# An antibody Fv against a Clostridium DUF3599 protein

The target is a DUF3599 family protein from Clostridium, or possibly one domain of it. Its site consists mostly of β-strands, with a few loop residues.

Target: MKHNDKLVITRTSTVKDPATHIVKPVTETFPSTGFYSCRLGRANGSLVQMSPQGTFIQQLKLYVPDVNANVKAGDIATINGTTRYIVSNPYKPNNHHIEADVTYKEEV

Starting Fv: VH: QVQLVQSGAEVKKPGSSVKVSCKASGGTFSNYGISWVRQAPGQGLEWMGGILLIFGTANYAQKFQGRVTITADESTSTAYMELSSLRSEDTAVYYCARGLNFDYYYFDIWGQGTMVTVSS VL: DIQMTQSPSTLSASVGDRVTITCRASRDIYGFLAWYQQKPGKAPKLLIYLATKLASGVPSRFSGSGSGTEFTLTISSLQPDDFATYYCQQMWSLRGLTFGGGTKVEIK

Co-folded model of the target and the binder:
């Protein structure tokens, strides 16, 4: 299975300054430089037209060969610098690689 | 501190092309996206396209598809925007702008702008 | 393309006024929105990123709110330095970044 696509993960979290107790946002990318190799596939990925309001939802399966890649639920996955997805249900089958559901939404 | 320095103003005839440069200094270029945004006199901001250097990916606004080419030279930390088949409506200030994180195209550093005047 | 509709297009206000500018997206952009200030003859300046986060060096009288499709920029007490044109920008769609039409804040 070829993994020719390029993945960058973006995560926004909060940190509390221990001295001031001020909570501030922190945005991080993973990897810190470069990208993870990946592939998008159709496990249960299909076009889902959710409502008459015209919301288009596509769910695909993300495959990341690097089992140590930093991927968490709620992350934004940017694929090939062109498309953003929301990550859910990251999982490490047999500790070999990462699989996750990724969701793309577009209003039609 | 990173600065974006653009090439100088240009006066062009209709039908010609213009190539504007944007040099980054004082920091690394490889992890950032560079976008081009133009502003006609008295008008708002209009994104033309951008390049994500780590992916080698250029994206163009539909309006400019086929007329604009955006490239970069990582060795010189310089991005270029070439707009062809110029019309009088292309008279504008052209800005280059850098995103802080290459996953985000919010522009925290802007070049000084390059005035391009298209007149017969 | 994702259309960004700003309102009002022009606003007259006095020093000390609370000013609110609205930006509406044609689809869910989650929190991928920025606000810029521009003065005549100058490049735009980033004020707010990720809808709510204050950029470095920006006075605390500026705040951003909203998610999904409706966003606001608020200036809690307008200062003389704040007479400028303000733009919103979505960055959810990496193939088609779009700006709002702008809001000019003028002295009353």
């Amino acid at each position: 299975m070829k993994h020719n696509d390029k993945l960058v993960i973006t995560r926004t979290s909060t940190v509390k300054d221990p001295a001031t107790h001020i909570v501030k946002p922190v945005t991080e990318t993973f990897p810190s430089t470069g990208f993870y190799s990946c592939r998008l596939g159709r496990a249960n990925g299909s076009l889902v037209q959710m409502s008459p309001q015209g919301t288009f939802i596509q769910q695909l399966k993300l495959y990341v060969p690097d089992v140590n890649a930093n991927v968490k639920a709620g992350d934004i996955a940017t694929i090939n610098g062109t498309t953003r997805y929301i990550v859910s249900n990251p999982y490490k089958p047999n500790n070999h690689h990462i699989e996750a559901d990724v969701t793309y939404k577009e209003e039609v | 501190q990173v600065q974006l320095v653009q090439s100088g103003a240009e006066v062009k005839k209709p039908g010609s092309s213009v190539k504007v440069s944007c040099k980054a200094s004082g920091g690394t270029f490889s992890n950032y996206g560079i976008s081009w945004v133009r502003q006609a006199p008295g008008q708002g901001l209009e994104w033309m396209g951008g390049i994500l250097l780590i992916f080698g990916t250029a994206n163009y606004a539909q309006k400019f598809q086929g007329r604009v080419t955006i490239t970069a030279d990582e060795s010189t930390s310089t991005a270029y925007m070439e707009l062809s088949s110029l019309r009088s409506e292309d008279t504008a200030v052209y800005y280059c702008a850098r995103g802080l994180n290459f996953d985000y195209y919010y522009f925290d550093i802007w070049g000084q702008g390059t005035m391009v005047t298209v007149s017969s | 393309d994702i259309q960004m509709t700003q309102s009002p297009s022009t606003l007259s206000a006095s020093v000390g006024d609370r000013v609110t500018i609205t930006c509406r997206a044609s689809r869910d952009i989650y929190g991928f929105l920025a606000w810029y200030q521009q003065k005549p003859g100058k490049a735009p300046k980033l004020l707010i990123y990720l809808a709510t986060k204050l950029a470095s060096g920006v006075p605390s009288r500026f705040s951003g709110s909203g998610s999904g499709t409706e966003f606001t920029l608020t200036i809690s007490s307008l200062q003389p330095d704040d007479f400028a044109t303000y733009y919103c920008q979505q960055m959810w769609s990496l193939r088609g970044l779009t700006f709002g039409g702008g809001t000019k804040v003028e002295i009353k």

All structures and binding outcomes here are computational predictions. Numbering is sequential along each chain. Binder residues are marked VH or VL, and unmarked ones belong to the target. The parent is the best design so far.

## Across the heavy and light loops

Is a mutant with arginine in place of VH Tyr105, phenylalanine in place of VL Thr52, aspartate in place of VL Met91 and lysine in place of VL Arg95 a downgrade from the starting design?

Prediction: No, an upgrade, and it becomes the parent. VL Asp91 adds a salt bridge to Arg84, VH Arg105 hydrogen-bonds to the Gly81 backbone, and VL Phe52 reaches Pro25, which threonine did not. Any of these may outweigh the fading contact between VL position 95 and Thr82.

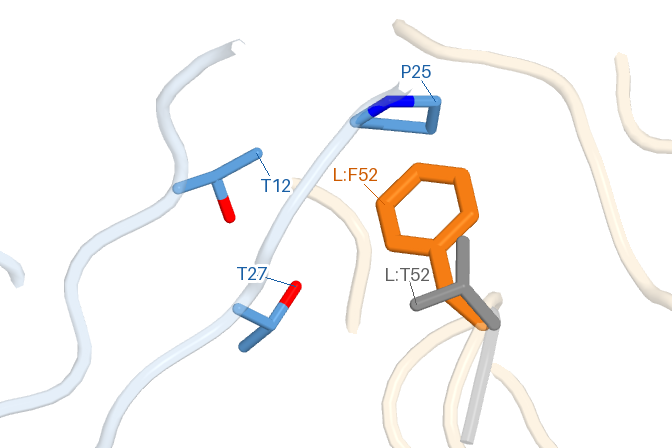
Phenylalanine (orange) replaces VL Thr52 (gray, overlaid on the new pose) near the target's Pro25 and Thr27 (blue). Throughout, dashed lines are the polar contacts of just the one model drawn; only those that persist from model to model count as bonds in the text.

Is threonine in place of VH Leu52 likely to make the binder stickier?

Prediction: No, likely less sticky. Leucine rests against Gly81, while threonine only grazes Asn80. Glycine leaves its backbone exposed, and threonine may be too short to cover it.

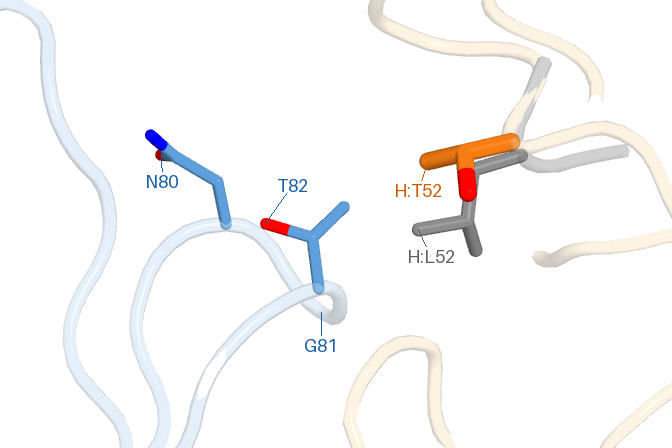
Threonine replaces VH Leu52 near Asn80 and Gly81.

Does a mutant with aspartate in place of VH Asn31, serine in place of VH Asn101, and alanines in place of VH Gly33 and VH Asp103 bind more tightly?

Prediction: Yes, and it becomes the parent. VH Ala103 keeps aspartate's contact with Val8 and gains a backbone hydrogen bond to Arg84. Removing a charge beside nonpolar Val8 may help. The other new residues make no steady contact, but could also contribute.

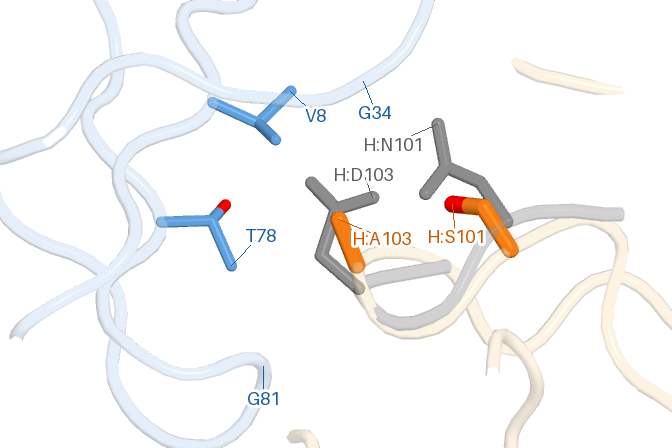
Alanine replaces VH Asp103 and serine VH Asn101, with Val8, Gly34 and Thr78.

## The light-chain side and its neighbors

With methionine in place of VL Tyr30, arginine in place of VL Phe52, and asparagines in place of VL Leu50 and VL Asp91, is binding tighter or looser?

Prediction: Looser. VL Met30 largely gives up tyrosine's packing on Ile76 and Ile86, and VL Asn50 retreats from Thr27. VL Asn91 still hydrogen-bonds to Arg84 but cannot pair with its charge. These losses may add up, although VL Arg52 still meets Pro25.

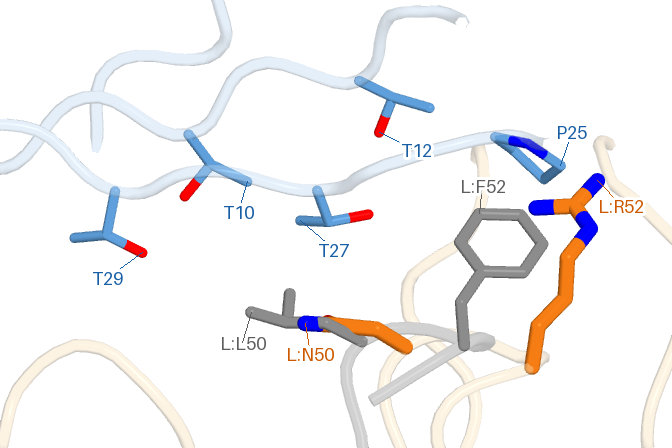
Arginine replaces VL Phe52 and asparagine VL Leu50, near Pro25 and Thr27.

Is glutamine in place of VL Leu94 a downgrade?

Prediction: No, essentially a lateral move, so the parent stays. Glutamine trades packing on Thr82 and Arg84 for hydrogen bonds to Thr83 and the target's Tyr104, while VH Arg105 loses its bond to Gly81. Gains and losses appear to cancel.

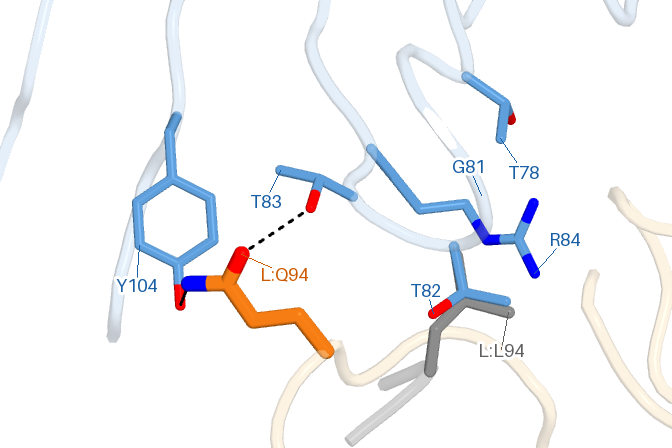
Glutamine replaces VL Leu94 among the target's Thr82, Thr83, Arg84 and Tyr104.

Are tyrosines in place of VH Phe55 and VH Phe102, leucine in place of VL Phe32 and histidine in place of VL Phe52 likely to add stickiness?

Prediction: No, likely far less sticky. VH Tyr55 loses Lys6, VH Tyr102 loses Val8 and VL Leu32 loses Thr10. New hydrogen bonds, from VH Tyr55 to Asn80 and VL His52 to Thr27, apparently cannot repay that packing.

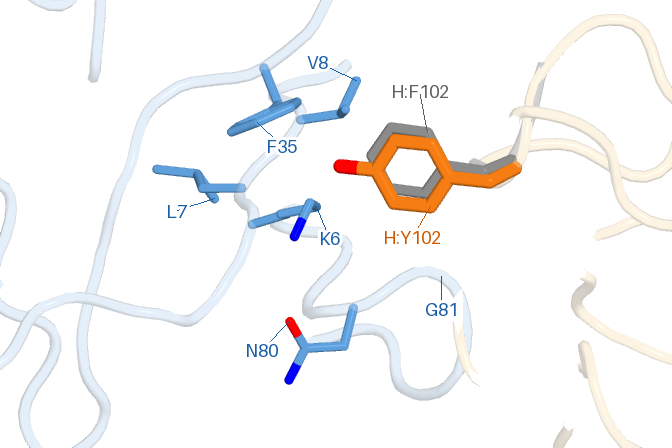
Tyrosine replaces VH Phe102 near Lys6, Val8 and Phe35.

Does tyrosine in place of VL Phe32 tighten binding?

Prediction: No, binding is weaker. The ring still lies against Thr10, Ile76 and Arg84 and adds a hydrogen bond to Thr10, so the contacts do not explain the loss. Perhaps taking the hydroxyl out of water costs more than the bond returns.

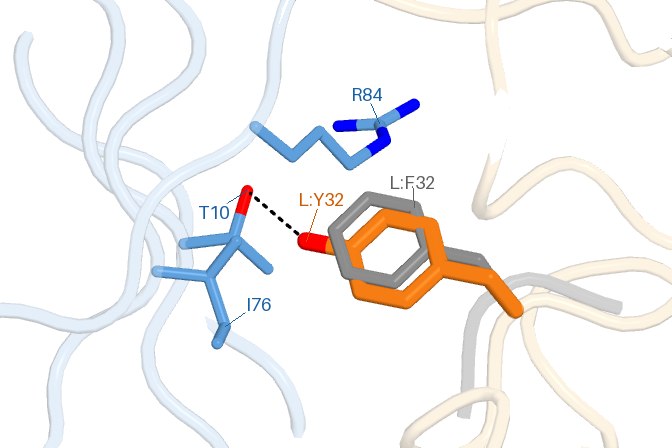
Tyrosine replaces VL Phe32 beside Thr10, Ile76 and Arg84.

Is binding tighter or looser with serine in place of VH Phe102, leucine in place of VL Tyr30, aspartate in place of VL Phe52 and asparagine in place of VL Leu94?

Prediction: Far looser. VH Phe102 nestles among Lys6, Val8, Phe35, Asn80 and Gly81, whereas serine offers only a backbone bond to Gly81. VL Leu30 loses Ile86, VL Asp52 hardly reaches Pro25, and VL Asn94 shifts toward Thr83. Lost nonpolar cover is a plausible cause.

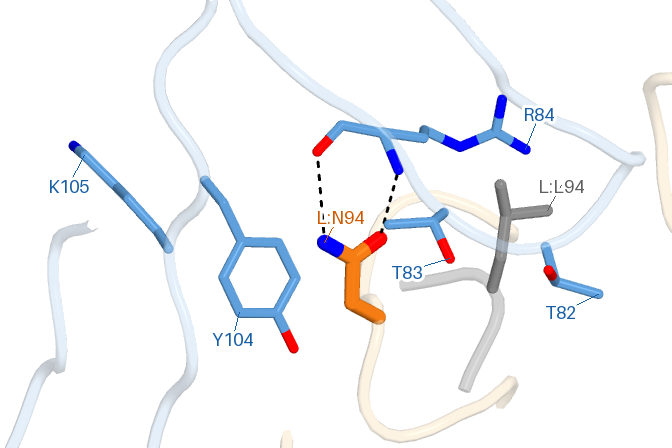
Asparagine replaces VL Leu94 (overlaid on the new pose) near Thr83 and Arg84.

Is a mutant with leucine in place of VH Arg105, serine in place of VL Phe52, methionine in place of VL Asp91 and proline in place of VL Leu94 a downgrade?

Prediction: Yes, a large one. The Gly81 hydrogen bond, Pro25 contact and Arg84 salt bridge all disappear, and VL Pro94 lacks leucine's packing on Arg84. No single loss can be blamed.

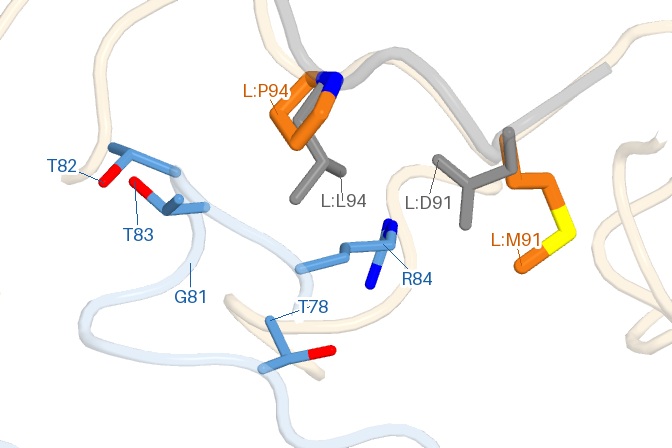
Proline replaces VL Leu94 and methionine VL Asp91, near Thr82 and Arg84.

Is leucine in place of VL Phe52 likely to make the binder stickier?

Prediction: No, likely unchanged, and the parent is kept. Leucine also sits against Pro25, suggesting that this contact does not require an aromatic ring.

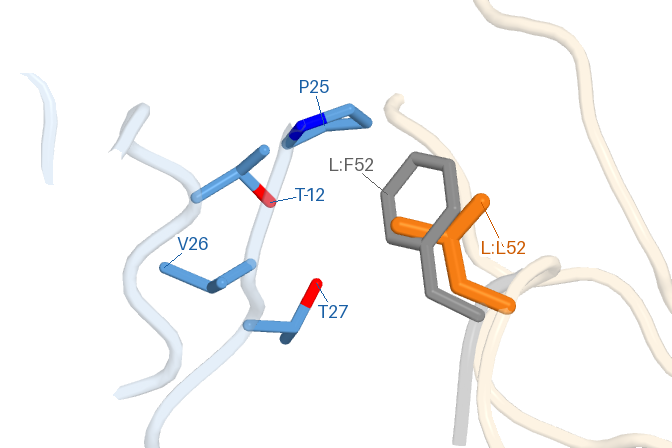
Leucine replaces VL Phe52 near Pro25 and Thr27.

## Around the Asn80–Gly81 loop

Does a mutant with tyrosines in place of VH Asn59 and VH Phe102, glutamate in place of VL Asp91 and serine in place of VL Leu94 bind more tightly?

Prediction: No, binding is much weaker. VL Glu91 preserves the salt bridge, and VH Tyr59 stays clear of the target. The likelier trouble is that VH Tyr102 leaves Val8, Asn80 and Gly81, while VL Ser94 loses Arg84.

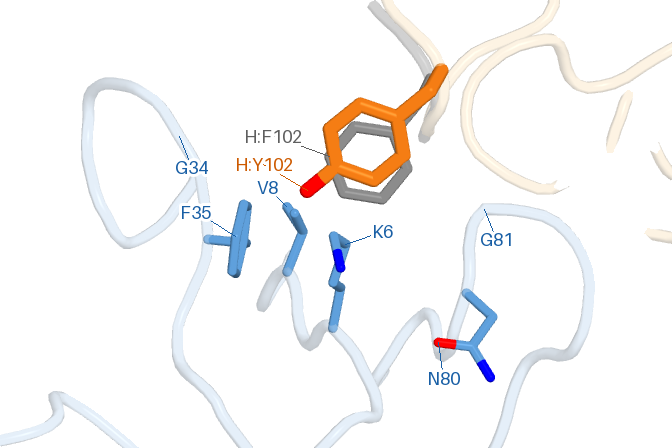
Tyrosine replaces VH Phe102, with Lys6, Val8, Phe35 and Gly81.

With tyrosines in place of VH Leu52 and VL Leu94, glutamate in place of VH Phe55 and histidine in place of VL Lys95, is binding tighter or looser?

Prediction: Looser. VH Tyr52 gains a hydrogen bond to Gly81, but VH Arg105 loses its own. VH Glu55 gives up the ring's packing on Lys6 and Asn80 without forming a salt bridge, VL Tyr94 loses Arg84, and VL His95 makes no steady contact.

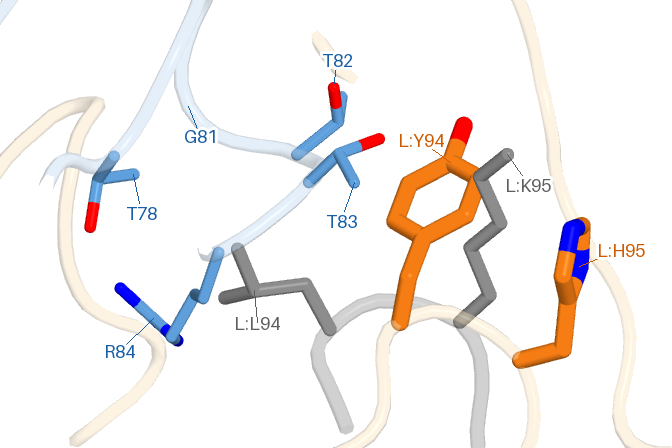
Tyrosine replaces VL Leu94 and histidine VL Lys95, near Thr82 and Arg84.

Is a mutant with glutamine in place of VH Leu52, arginine in place of VH Asn59, isoleucine in place of VH Phe102 and glutamate in place of VL Tyr30 a downgrade?

Prediction: Yes, a steep one. VH Gln52 and VH Arg59 bond to the backbones of Gly81 and Thr82, and VL Glu30 pairs with Lys105. Yet the packing on Ile76 and Ile86 by VL position 30 vanishes, and VH Ile102 retains only Lys6 and Asn80. Polar gains seem a poor exchange for nonpolar fit.

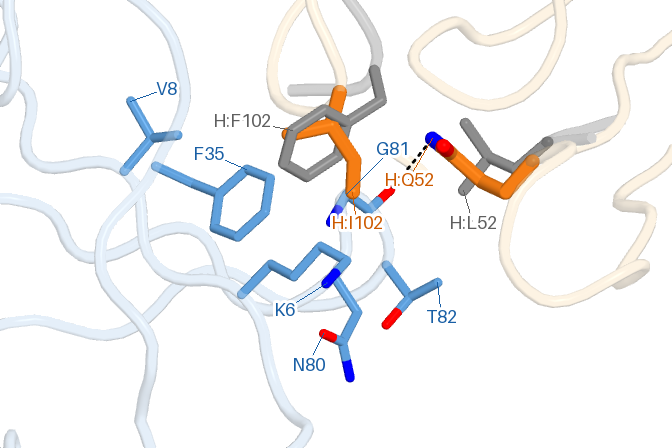
Isoleucine replaces VH Phe102 and glutamine VH Leu52, near Lys6, Asn80 and Gly81.

Are glutamine in place of VH Leu52, leucine in place of VH Phe102, and tyrosines in place of VL Phe32 and VL Leu94 likely to add stickiness?

Prediction: No, likely much less sticky. VH Leu102 touches only Gly34 and Phe35, suggesting that hydrophobicity without the right shape is insufficient. VL Tyr94 leaves Thr82 and Arg84, and VL Tyr32 is already unfavorable alone.

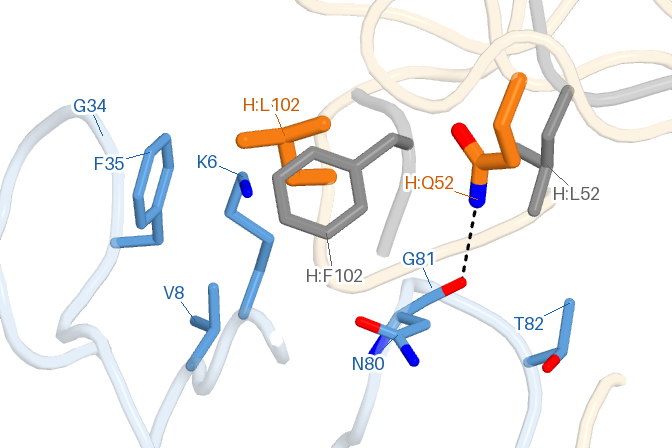
Leucine replaces VH Phe102 and glutamine VH Leu52, near Gly34, Phe35 and Asn80.

## The two CDR3 loops and their surroundings

Does proline in place of VH Leu100 tighten binding?

Prediction: Yes, and this mutant becomes the parent. Neither residue steadily touches the target, and the only gain is VL Lys95 settling against Thr82, so contacts explain little. Proline may stiffen CDR-H3 in a useful shape.

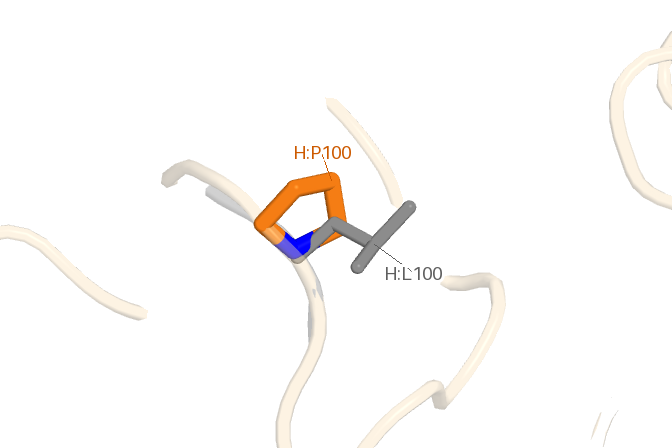
Proline replaces VH Leu100, with no target residue close enough to draw.

Is binding tighter or looser with tyrosine in place of VH Phe55, phenylalanine in place of VL Tyr30, serine in place of VL Phe52 and isoleucine in place of VL Leu94?

Prediction: Much looser. VL Phe30 and VL Ile94 retain their predecessors' partners. However, VH Tyr55 again loses Lys6, VL Ser52 only brushes Pro25, and VH Tyr104 loses its bond to Thr29. These changes may not explain so large a drop.

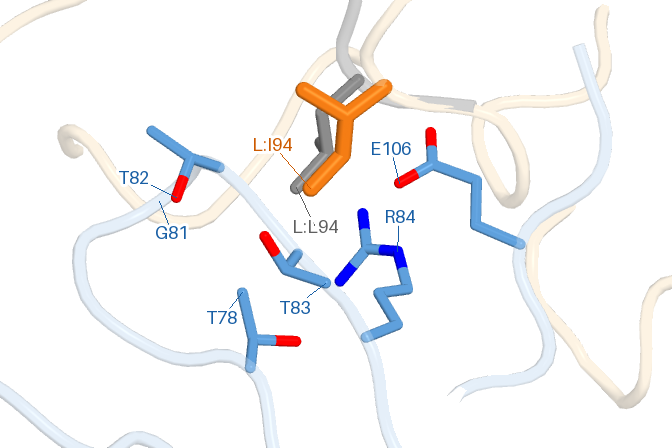
Isoleucine replaces VL Leu94 near Thr82, Thr83 and Arg84.

Is proline in place of VL Leu94 a downgrade?

Prediction: Yes, a large one. Packing on Thr82 and Arg84 largely disappears, and VH Phe102 loses Val8. VH Arg105 gives up its Gly81 bond and lies near the like-charged Arg84. Since glutamine is tolerated here, proline's backbone restriction probably disturbs the wider fit.

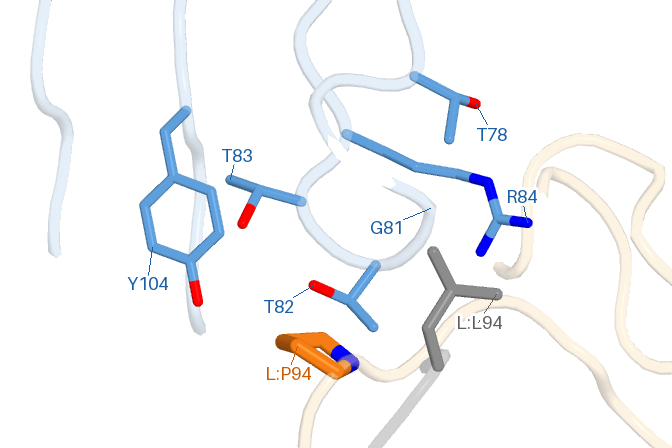
Proline replaces VL Leu94 near Thr82 and Arg84.

Are methionine in place of VH Phe102, tryptophan in place of VH Ala103, arginine in place of VH Tyr104 and isoleucine in place of VL Phe32 likely to add stickiness?

Prediction: No, likely far less sticky. The pose shifts, with VH Trp103 taking over VH Phe102's patch and VH Met102 left without steady contact. VH Arg104 finds new backbone partners, but VL Ile32 leaves Ile76 and Arg84. Tryptophan may be too bulky for the original arrangement.

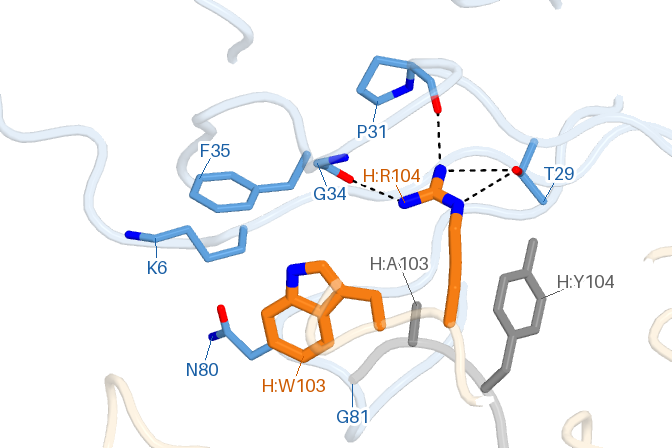
Tryptophan replaces VH Ala103 and arginine VH Tyr104, near Lys6, Thr29 and Phe35.

## The whole interface

The best design is the VH Pro100 mutant, which also carries both earlier accepted sets of replacements. It is predicted to bind far better than the starting Fv, with a confidently modelled interface.

Final Fv: VH: QVQLVQSGAEVKKPGSSVKVSCKASGGTFSDYAISWVRQAPGQGLEWMGGILLIFGTANYAQKFQGRVTITADESTSTAYMELSSLRSEDTAVYYCARGPSFAYRYFDIWGQGTMVTVSS VL: DIQMTQSPSTLSASVGDRVTITCRASRDIYGFLAWYQQKPGKAPKLLIYLAFKLASGVPSRFSGSGSGTEFTLTISSLQPDDFATYYCQQDWSLKGLTFGGGTKVEIK

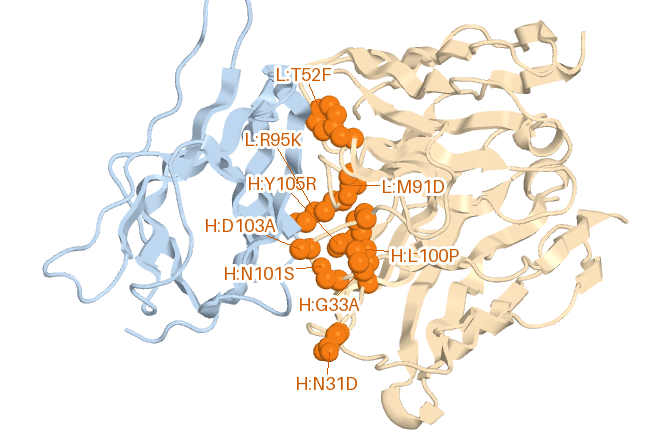
The final complex shows the target in pale blue, the binder in pale orange and changed side chains as orange spheres.

The predictions favor phenylalanine at VH 102, against Lys6, Val8, Phe35 and the Asn80–Gly81 loop. Every mutant lacking it fares far worse, though none changes it alone. Nearby, they favor VH Leu52 and VH Phe55 for packing, small VH Ala103, VH Arg105 for the Gly81 backbone, and VH Pro100 away from the surface.

Around Arg84, they favor an acidic partner at VL 91, with VL Phe32, VL Trp92 and VL Leu94 packed alongside. VL Tyr30 covers Ile76 and Ile86, and either phenylalanine or leucine at VL 52 suits Pro25.

The models argue against threonine at VH 52, tyrosine at VL 32, proline at VL 94, and giving up broad nonpolar packing for extra hydrogen bonds or salt bridges.